# Mutational analysis of a nanobody against an ACT domain-containing protein

The binder covered a surface of strands, loops and an adjoining helix on its target, an ACT domain-containing protein from Alphaproteobacteria. This surface combined hydrophobic side chains with exposed backbone and charged residues of both signs.

Target sequence: MAGTLFGGKKPRIVEINGVPIEAELNPFMLFVCNQDKPGFIGSLGVTLGNAGVNIASFNLGRTAPGADAIALVSLDQVVGADVLEKVRALPHVTQVMPLRF

Starting nanobody sequence: QVQLAETGGGLVQPGGARTLSCAASESILRFVKVGWYRQAPGKPRELVAEIFRDGDTNYGDSLKGRFTISRDNAANTVNLQMNNLAPEDTALYYCNAILLEGRKLDIYWGQGTQVTVSS

The predicted pose of the binder on its target:
Amino acid sequence: MAGTLFGGKKPRIVEINGVPIEAELNPFMLFVCNQDKPGFIGSLGVTLGNAGVNIASFNLGRTAPGADAIALVSLDQVVGADVLEKVRALPHVTQVMPLRF
Amino acid sequence: QVQLAETGGGLVQPGGARTLSCAASESILRFVKVGWYRQAPGKPRELVAEIFRDGDTNYGDSLKGRFTISRDNAANTVNLQMNNLAPEDTALYYCNAILLEGRKLDIYWGQGTQVTVSS
């Protein structure tokens, strides 16, 4: 295995579905679409924290004020369907998808 | 651009079974994830099942055991086997796929296929 041939840099993305967002790719991530309302970040953090899930990083993007917003959240662990359902049930959340890289 | 086509929907009796198939215009092995979601009238879209590039799977709450997602590389499809269907499984079922292309992440949805469970 020539693992050192790839260096130490993590891949970065600059866009999801045409929406500008800057994030490093990590093994376990959560993609969340929401209606850009106050309190979303806090609610998401509480929900994940109550499930024992640590957040490693948090990246936000949006196309315009008041338009739909996206979040790409790095996690320390895989989350199951029960946690995904709780996040999707948060106010103004329209989409939740786990990603793995 | 990537296109996803769902087939296999229709009317089914309670207790029956169905297999949904999602065909992609590109090789399904290029996607980070391919999955099935569903949306019943008046409800939000919810995860049914997903399969990651490495073959790992995830299922919606309480659906594991009745529903099985699988990838057929020869047919270039991702299939959802649904068993012991009940009226609460009535929904529009969507194929979803996620592609990482360079520094861009693209999310694709099919148009959906209706599954109706009725007596």

All structures and binding outcomes were computed, and no measured affinities support them. Residues are numbered sequentially along each chain, not by an antibody scheme, and every mutation was in the binder.

In the starting design, the first baseline, CDR3 residues Arg103, Leu105 and Ile107 made backbone hydrogen bonds to the target loop spanning Val14 to Asn17. Binder Leu100, Leu105 and Ile107 covered hydrophobic side chains, while Phe52 and Asp56 of CDR2 engaged target Arg100.

## Ile98Leu

The Ile98Leu mutant was predicted to bind about as well as the baseline. The CDR3 isoleucine had only grazed target Met97 and Leu99, whereas leucine rested against Leu99. The closer fit brought no evident benefit, and the mutation was not retained.

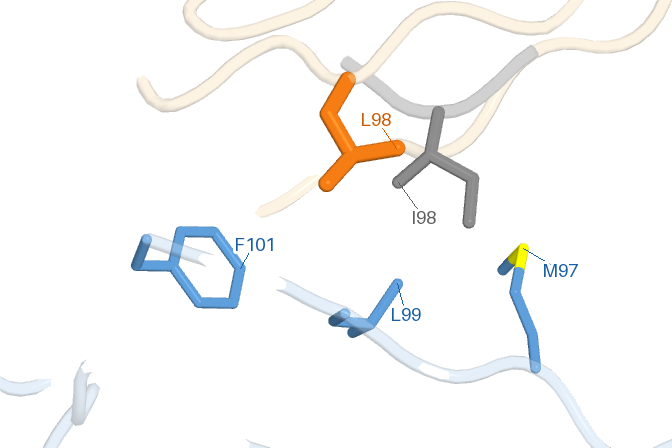
Ile98Leu near target Met97, Leu99 and Phe101, with the old side chain gray, the new one orange and target residues blue. Each close-up shows one of several predicted models, with close polar atoms joined by dashes; the text counts only contacts that most of the models share.

## Lys104Arg/Leu105Ile

With Lys104Arg/Leu105Ile, the modelled grip on the target neither tightened nor loosened. Arginine stayed against target Glu15 but lacked the lysine's salt bridge. Isoleucine preserved the backbone hydrogen bonds and the packing on target Ile16 and Phe101, and also reached target Ile13. The baseline was unchanged.

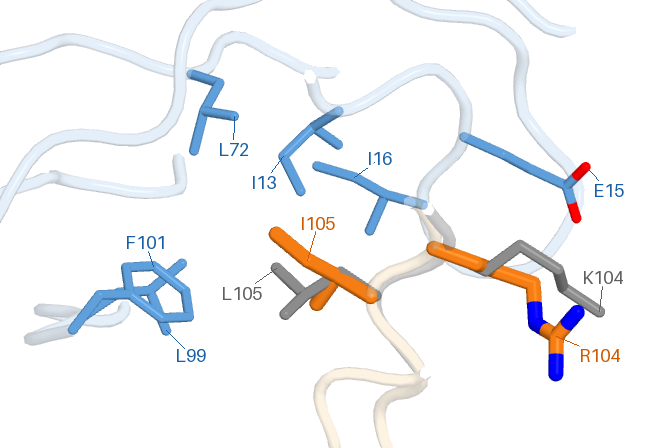
Lys104Arg/Leu105Ile among target Ile13, Glu15, Ile16 and Phe101.

## Phe52Glu/Lys104Asn

Introducing Phe52Glu/Lys104Asn was expected to leave binding about the same. Glu52 gave up the ring's contact with target Arg100, and the salt bridges from binder positions 56 and 104 disappeared. The nanobody shifted, and new contacts, including a hydrogen bond from its Lys33 to the target Arg100 backbone, may have compensated. Neither mutation was kept.

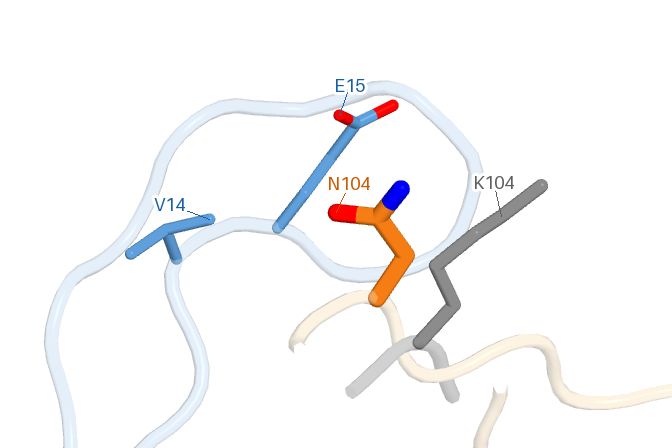
Lys104Asn beside target Val14 and Glu15.

## Asp56Pro/Leu105Arg

Following Asp56Pro/Leu105Arg, the complex was predicted to be far less stable, and the pair was discarded. No reliable binding geometry emerged. Proline could not replace the aspartate's salt bridge to target Arg100, and arginine would bring a charge to where leucine had covered target Ile16 and Phe101. Either change could have been responsible.

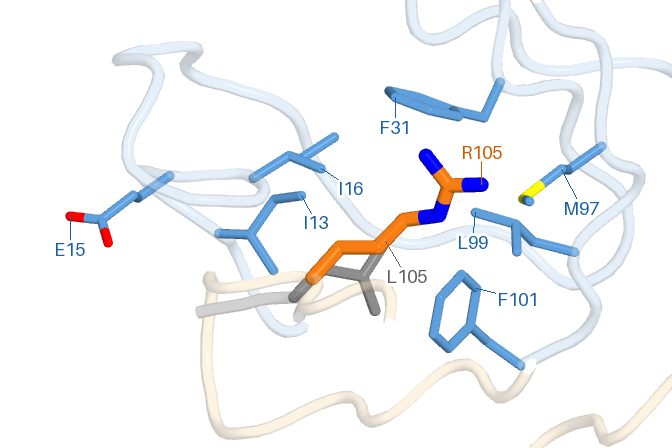
Leu105Arg overlaid on the earlier pose, near target Ile16, Phe31 and Phe101.

## Asp106Ser

The computed binding verdict for Asp106Ser was steady. Serine removed a negative charge from the vicinity of target Glu15 and only brushed target Asn17. Any repulsion between the two carboxylates had apparently cost little, and the baseline kept its aspartate.

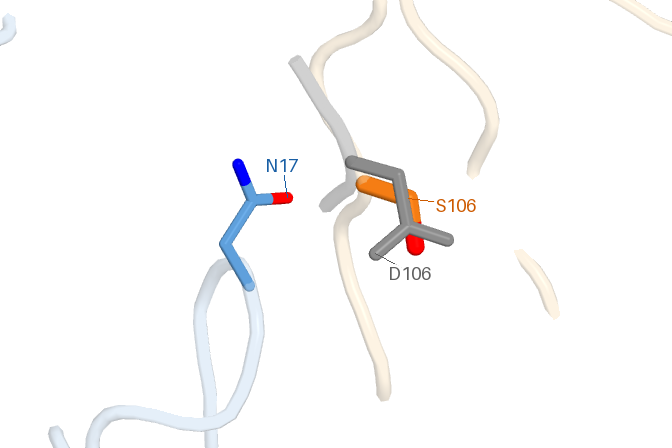
Asp106Ser next to target Asn17.

## Ile98Arg/Leu100Arg

The Ile98Arg/Leu100Arg mutant was predicted to bind far less avidly than the baseline and was dropped. It could not be placed on the target with confidence. Binder Ile98 had lain near target Met97 and Leu99, and binder Leu100 against target Leu25, so two long, charged side chains probably suited this nonpolar patch poorly.

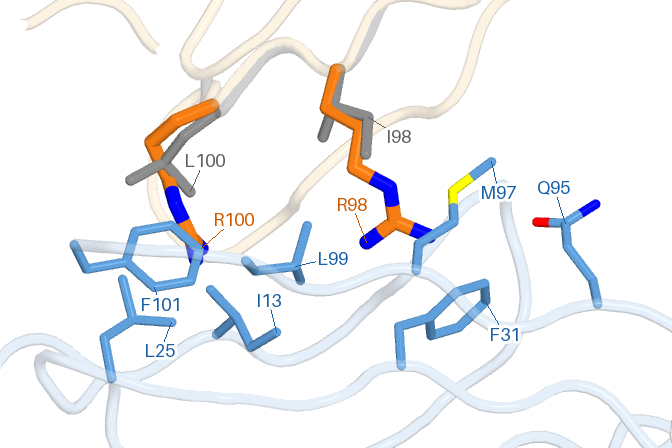
Ile98Arg/Leu100Arg superimposed on the earlier pose, near target Leu25, Met97 and Leu99.

## Tyr59Phe

The predicted grip of the Tyr59Phe mutant was neither firmer nor looser. Neither ring made a persistent contact with the target from this CDR2 position, so the missing hydroxyl presumably had no role at the interface. Tyrosine remained in the baseline.

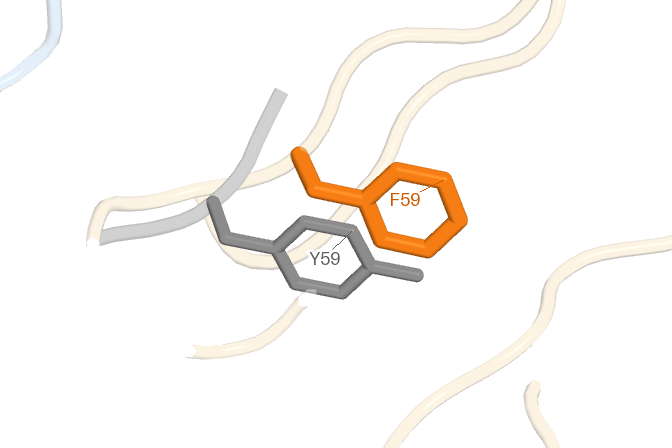
Tyr59Phe, with no target residue close enough to be drawn.

## Leu100Arg/Arg103Tyr

Introducing Leu100Arg/Arg103Tyr was expected to weaken binding greatly, and the baseline stood. The original residues had contacted target Leu25 and Val14, respectively, but the mutant gave no dependable structure. Leu100Arg had now appeared in two large losses, which suggested that charge was unwelcome there, although neither mutant isolated it.

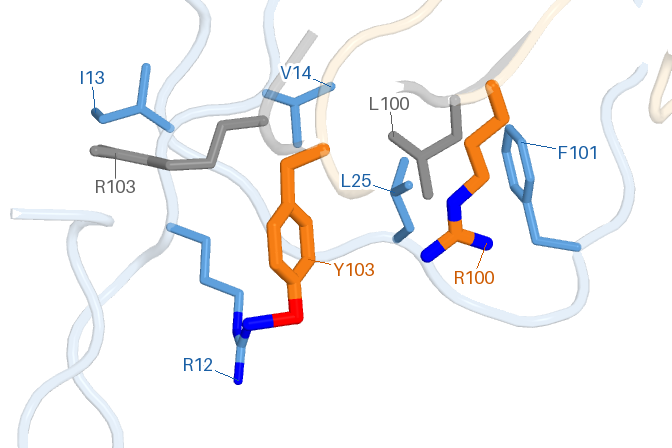
Leu100Arg/Arg103Tyr with target Arg12, Val14, Leu25 and Phe101.

## Lys33Val

Following Lys33Val, the modelled complex was more stable, and this mutant became the baseline. The CDR1 lysine had donated a hydrogen bond to the backbone of target Pro98, whereas valine made no lasting contact. Elsewhere, binder Asp61 and Arg103 gained hydrogen bonds to the backbones of target Ala81 and Arg12. The benefit may have been indirect, or stripping water from the lysine may have cost more than its hydrogen bond returned.

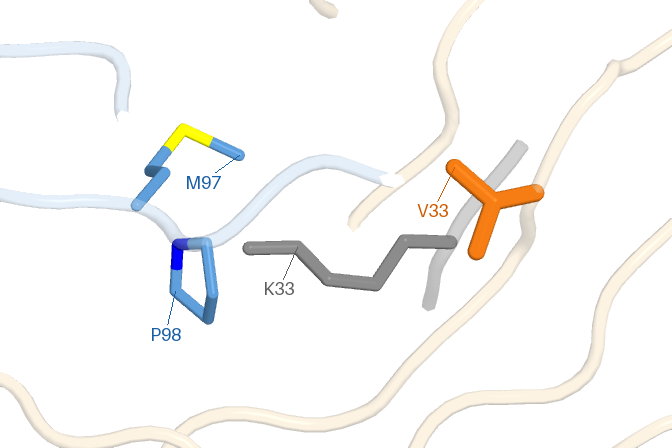
Lys33Val near target Met97 and Pro98.

## Ile107Gln

For Ile107Gln, the computed verdict was much weaker binding. Isoleucine had nestled against target Ile16, Phe31 and Met97. Glutamine kept the backbone bond to target Asn17 and added a hydrogen bond to target Gln95, but of those hydrophobic partners retained only Met97. The binder moved, losing framework contacts with target Ala81 and Arg88. In this background the polar gain apparently did not repay the losses, and the mutation was set aside.

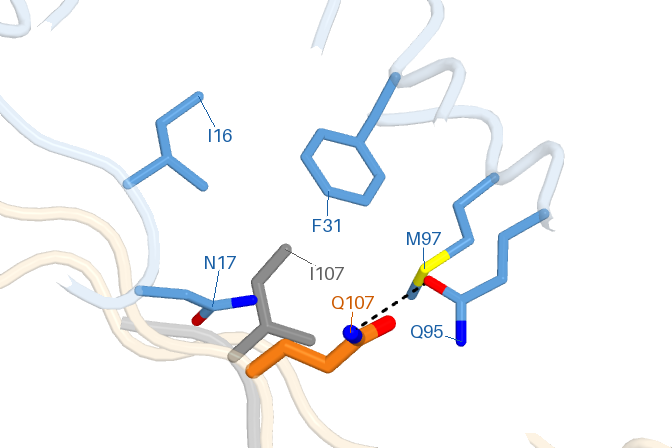
Ile107Gln among target Ile16, Asn17, Phe31, Gln95 and Met97.

## Val32Ile/Ile107Gln

The Val32Ile/Ile107Gln mutant was predicted to bind much less avidly than the baseline and was not kept. Binder position 32 switched from target Phe6 to Phe101, while Gln107 bonded to target Gln95 but retained none of the isoleucine's packing. The framework again lost its contacts with target Ala81 and Arg88, and the larger CDR1 side chain provided no rescue.

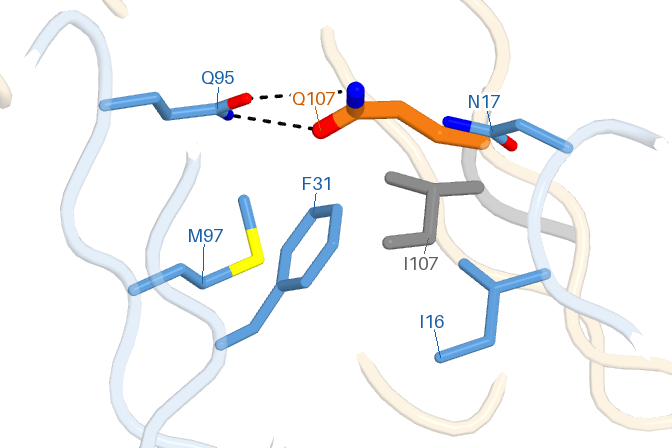
Ile107Gln in the double mutant, near target Phe31, Gln95 and Met97.

## Phe52Leu/Leu105Ile

With Phe52Leu/Leu105Ile, the modelled grip loosened, so the baseline was retained. Binder Leu52 still lay against target Arg100, and Ile105 kept its backbone bonds but no longer reached target Phe101. As the nanobody repositioned, its framework lost contacts with target Met97 and Arg88. Leu105Ile had been tolerated in an earlier pairing, but the loss could not be assigned to either mutation.

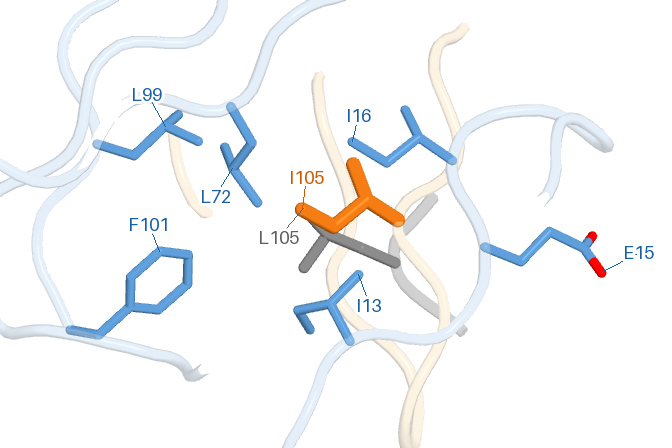
Leu105Ile near target Ile13, Ile16 and Phe101.

## Phe52Tyr/Asp56Trp

Introducing Phe52Tyr/Asp56Trp was expected to improve binding, and both mutations joined Lys33Val in the baseline. Tyrosine kept the ring contact with target Arg100 and added a hydrogen bond to its backbone. Tryptophan exchanged the aspartate's salt bridge for packing against the same arginine, whose long chain and flat guanidinium group can suit aromatic partners. Binder Glu46 also gained a salt bridge to target Arg88. The two mutations' contributions were not separated in this mutant.

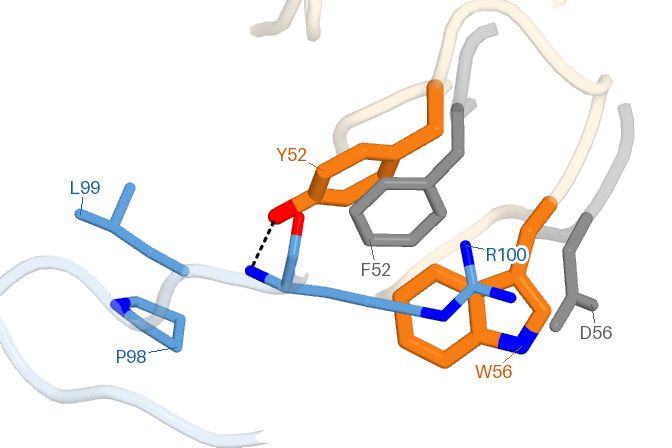
Phe52Tyr/Asp56Trp beside target Pro98, Leu99 and Arg100.

## Val33Tyr/Ile107Gln

Following Val33Tyr/Ile107Gln, the complex was computed to be far less stable, and the pair was rejected. Unlike valine, Tyr33 reached target Met97, but binder Tyr37 left that residue for target Gln95. Gln107 again traded hydrophobic packing for a hydrogen bond to target Gln95, a loss that the added ring apparently did not offset.

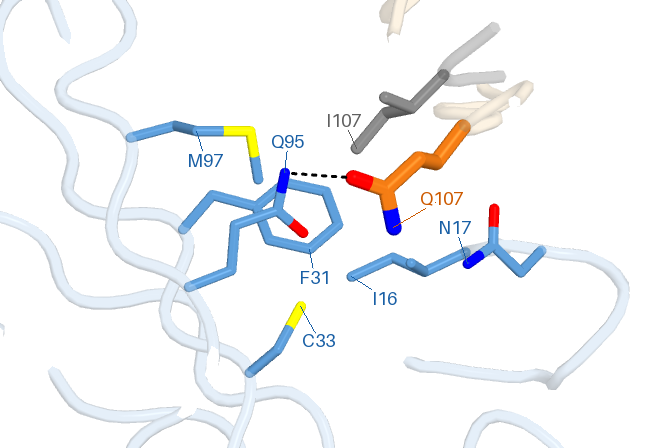
Ile107Gln with target Phe31, Cys33, Gln95 and Met97.

## Asp54Ala/Arg103Tyr

The predicted verdict on Asp54Ala/Arg103Tyr was a large loss of binding. Alanine removed the salt bridge that binder Asp54 made with target Arg100 in this baseline. Tyrosine preserved the backbone pairing with target Val14 but not the arginine's packing against it. With Asp56 already replaced, losing another CDR2 carboxylate may have been costly, though Arg103Tyr could equally have contributed. Neither was adopted.

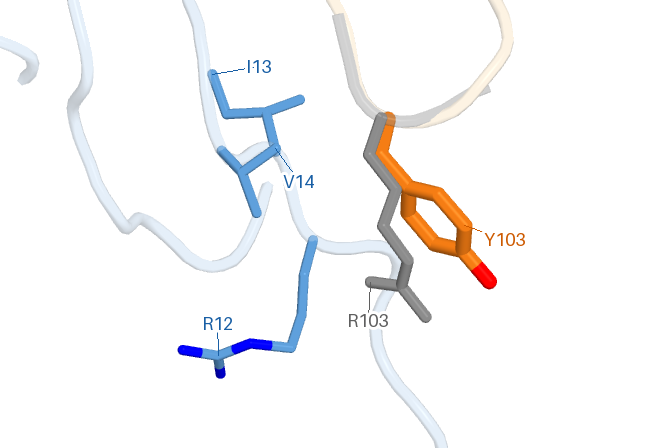
Arg103Tyr alongside target Arg12, Ile13 and Val14.

## Tyr52Phe/Lys104Arg

The Tyr52Phe/Lys104Arg mutant was predicted to bind less avidly than the baseline and was not carried forward. Phenylalanine contacted target Leu99 and Arg100 but lacked the hydroxyl that had bonded to the latter's backbone. Arginine met target Glu15 much as lysine had, making the lost hydrogen bond the likelier cause.

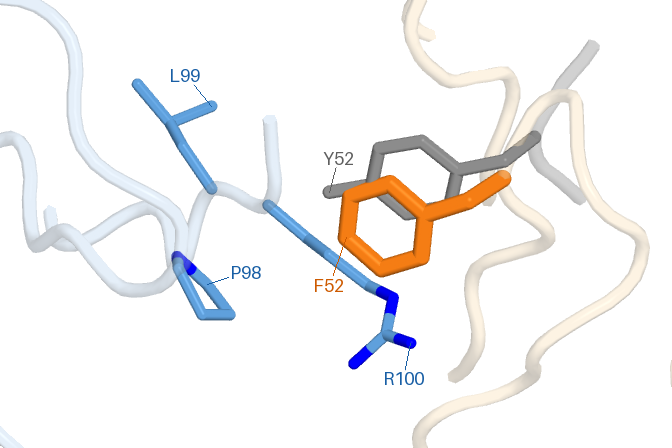
Tyr52Phe near target Pro98, Leu99 and Arg100.

## Lys104Arg

With Lys104Arg alone, the computed grip neither tightened nor loosened, and lysine was kept. Both basic side chains leaned on target Glu15. This result pointed to Tyr52Phe as the source of the preceding loss, suggesting that the tyrosine hydroxyl was useful in this binding geometry.

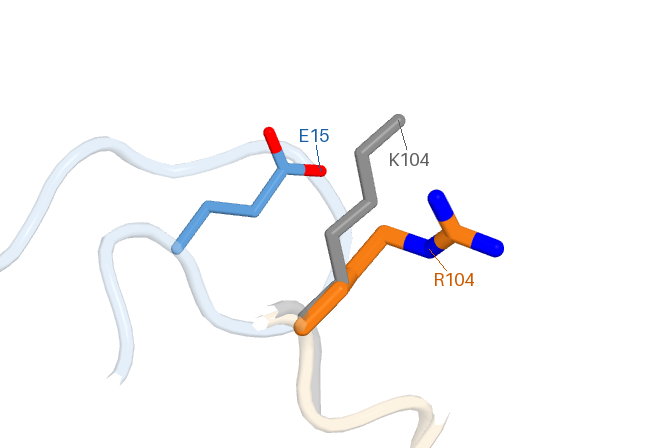
Lys104Arg beside target Glu15.

## Tyr52Leu/Ile107Gln

Introducing Tyr52Leu/Ile107Gln was expected to improve binding, and the mutant became the baseline. Leucine gave up the tyrosine's hydrogen bond but fitted against both target Pro98 and Arg100. Gln107 bonded to target Asn17 and Gln95 and, unlike in the earlier glutamine mutants, stayed against target Phe31. The nanobody settled differently, bringing its Val32 onto target Leu99 and Phe101 and its Tyr37 into a hydrogen bond with target Gln95.

Leu52 and Gln107 had each previously appeared only in mutants with weaker predicted binding. The smaller residue at position 52, in the presence of Trp56, may have allowed a placement in which glutamine could form its hydrogen bond while remaining packed.

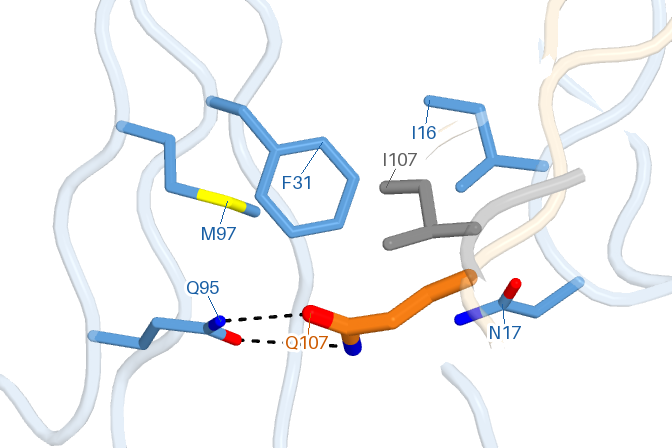
Ile107Gln surrounded by target Ile16, Asn17, Phe31, Gln95 and Met97.

## Leu105Ile/Asp106Asn

Following Leu105Ile/Asp106Asn, the modelled complex was about equally stable, and the baseline stood. Isoleucine kept the backbone bonds and contacts with target Ile13 and Leu72 but lost target Ile16 and Phe31. Asparagine removed the like charge near target Glu15, along with a hydrogen bond to target Asn17. Binder Lys104 gained a salt bridge to target Glu15, so gains and losses may have cancelled.

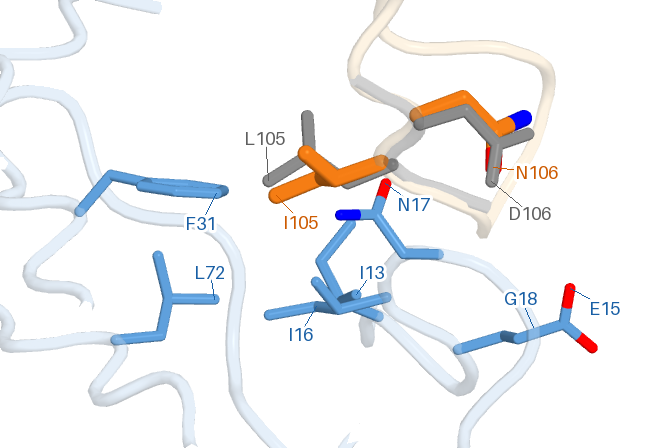
Leu105Ile/Asp106Asn among target Ile13, Glu15, Asn17, Phe31 and Leu72.

## The final design and the target's preferences

The best design carried Lys33Val/Phe52Leu/Asp56Trp/Ile107Gln relative to the start. It was predicted to bind far better than the starting nanobody, with a confidently modelled interface.

Final sequence: QVQLAETGGGLVQPGGARTLSCAASESILRFVVVGWYRQAPGKPRELVAEILRDGWTNYGDSLKGRFTISRDNAANTVNLQMNNLAPEDTALYYCNAILLEGRKLDQYWGQGTQVTVSS

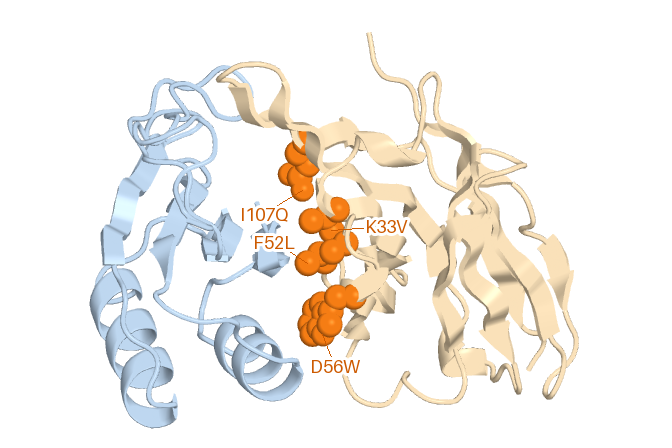
The final complex, with the target pale blue, the binder pale orange and side chains that differ from the start as orange spheres.

The predictions favored a CDR3 that hydrogen-bonded through its backbone to target Val14, Glu15 and Asn17 and offered hydrophobic side chains at positions 98, 100 and 105. These covered a nonpolar target patch that included Ile16, Leu25, Phe31, Met97 and Phe101. Around target Arg100, the favored CDR2 combined packing from Leu52 and Trp56 with a salt bridge from Asp54, and the tryptophan also reached target Gly80, Leu84 and Pro98. Valine was preferred to lysine at binder position 33, whereas positions 59, 104 and 106 tolerated the modest changes tried.

The predictions argued against combinations that put arginine at binder positions 98, 100 or 105, and against replacing Asp54 and Arg103 together. Binder position 107 favored a side chain that stayed against target Phe31. Isoleucine did so across several backgrounds, while glutamine, which added a hydrogen bond to target Gln95, was favored only alongside Leu52 and Trp56.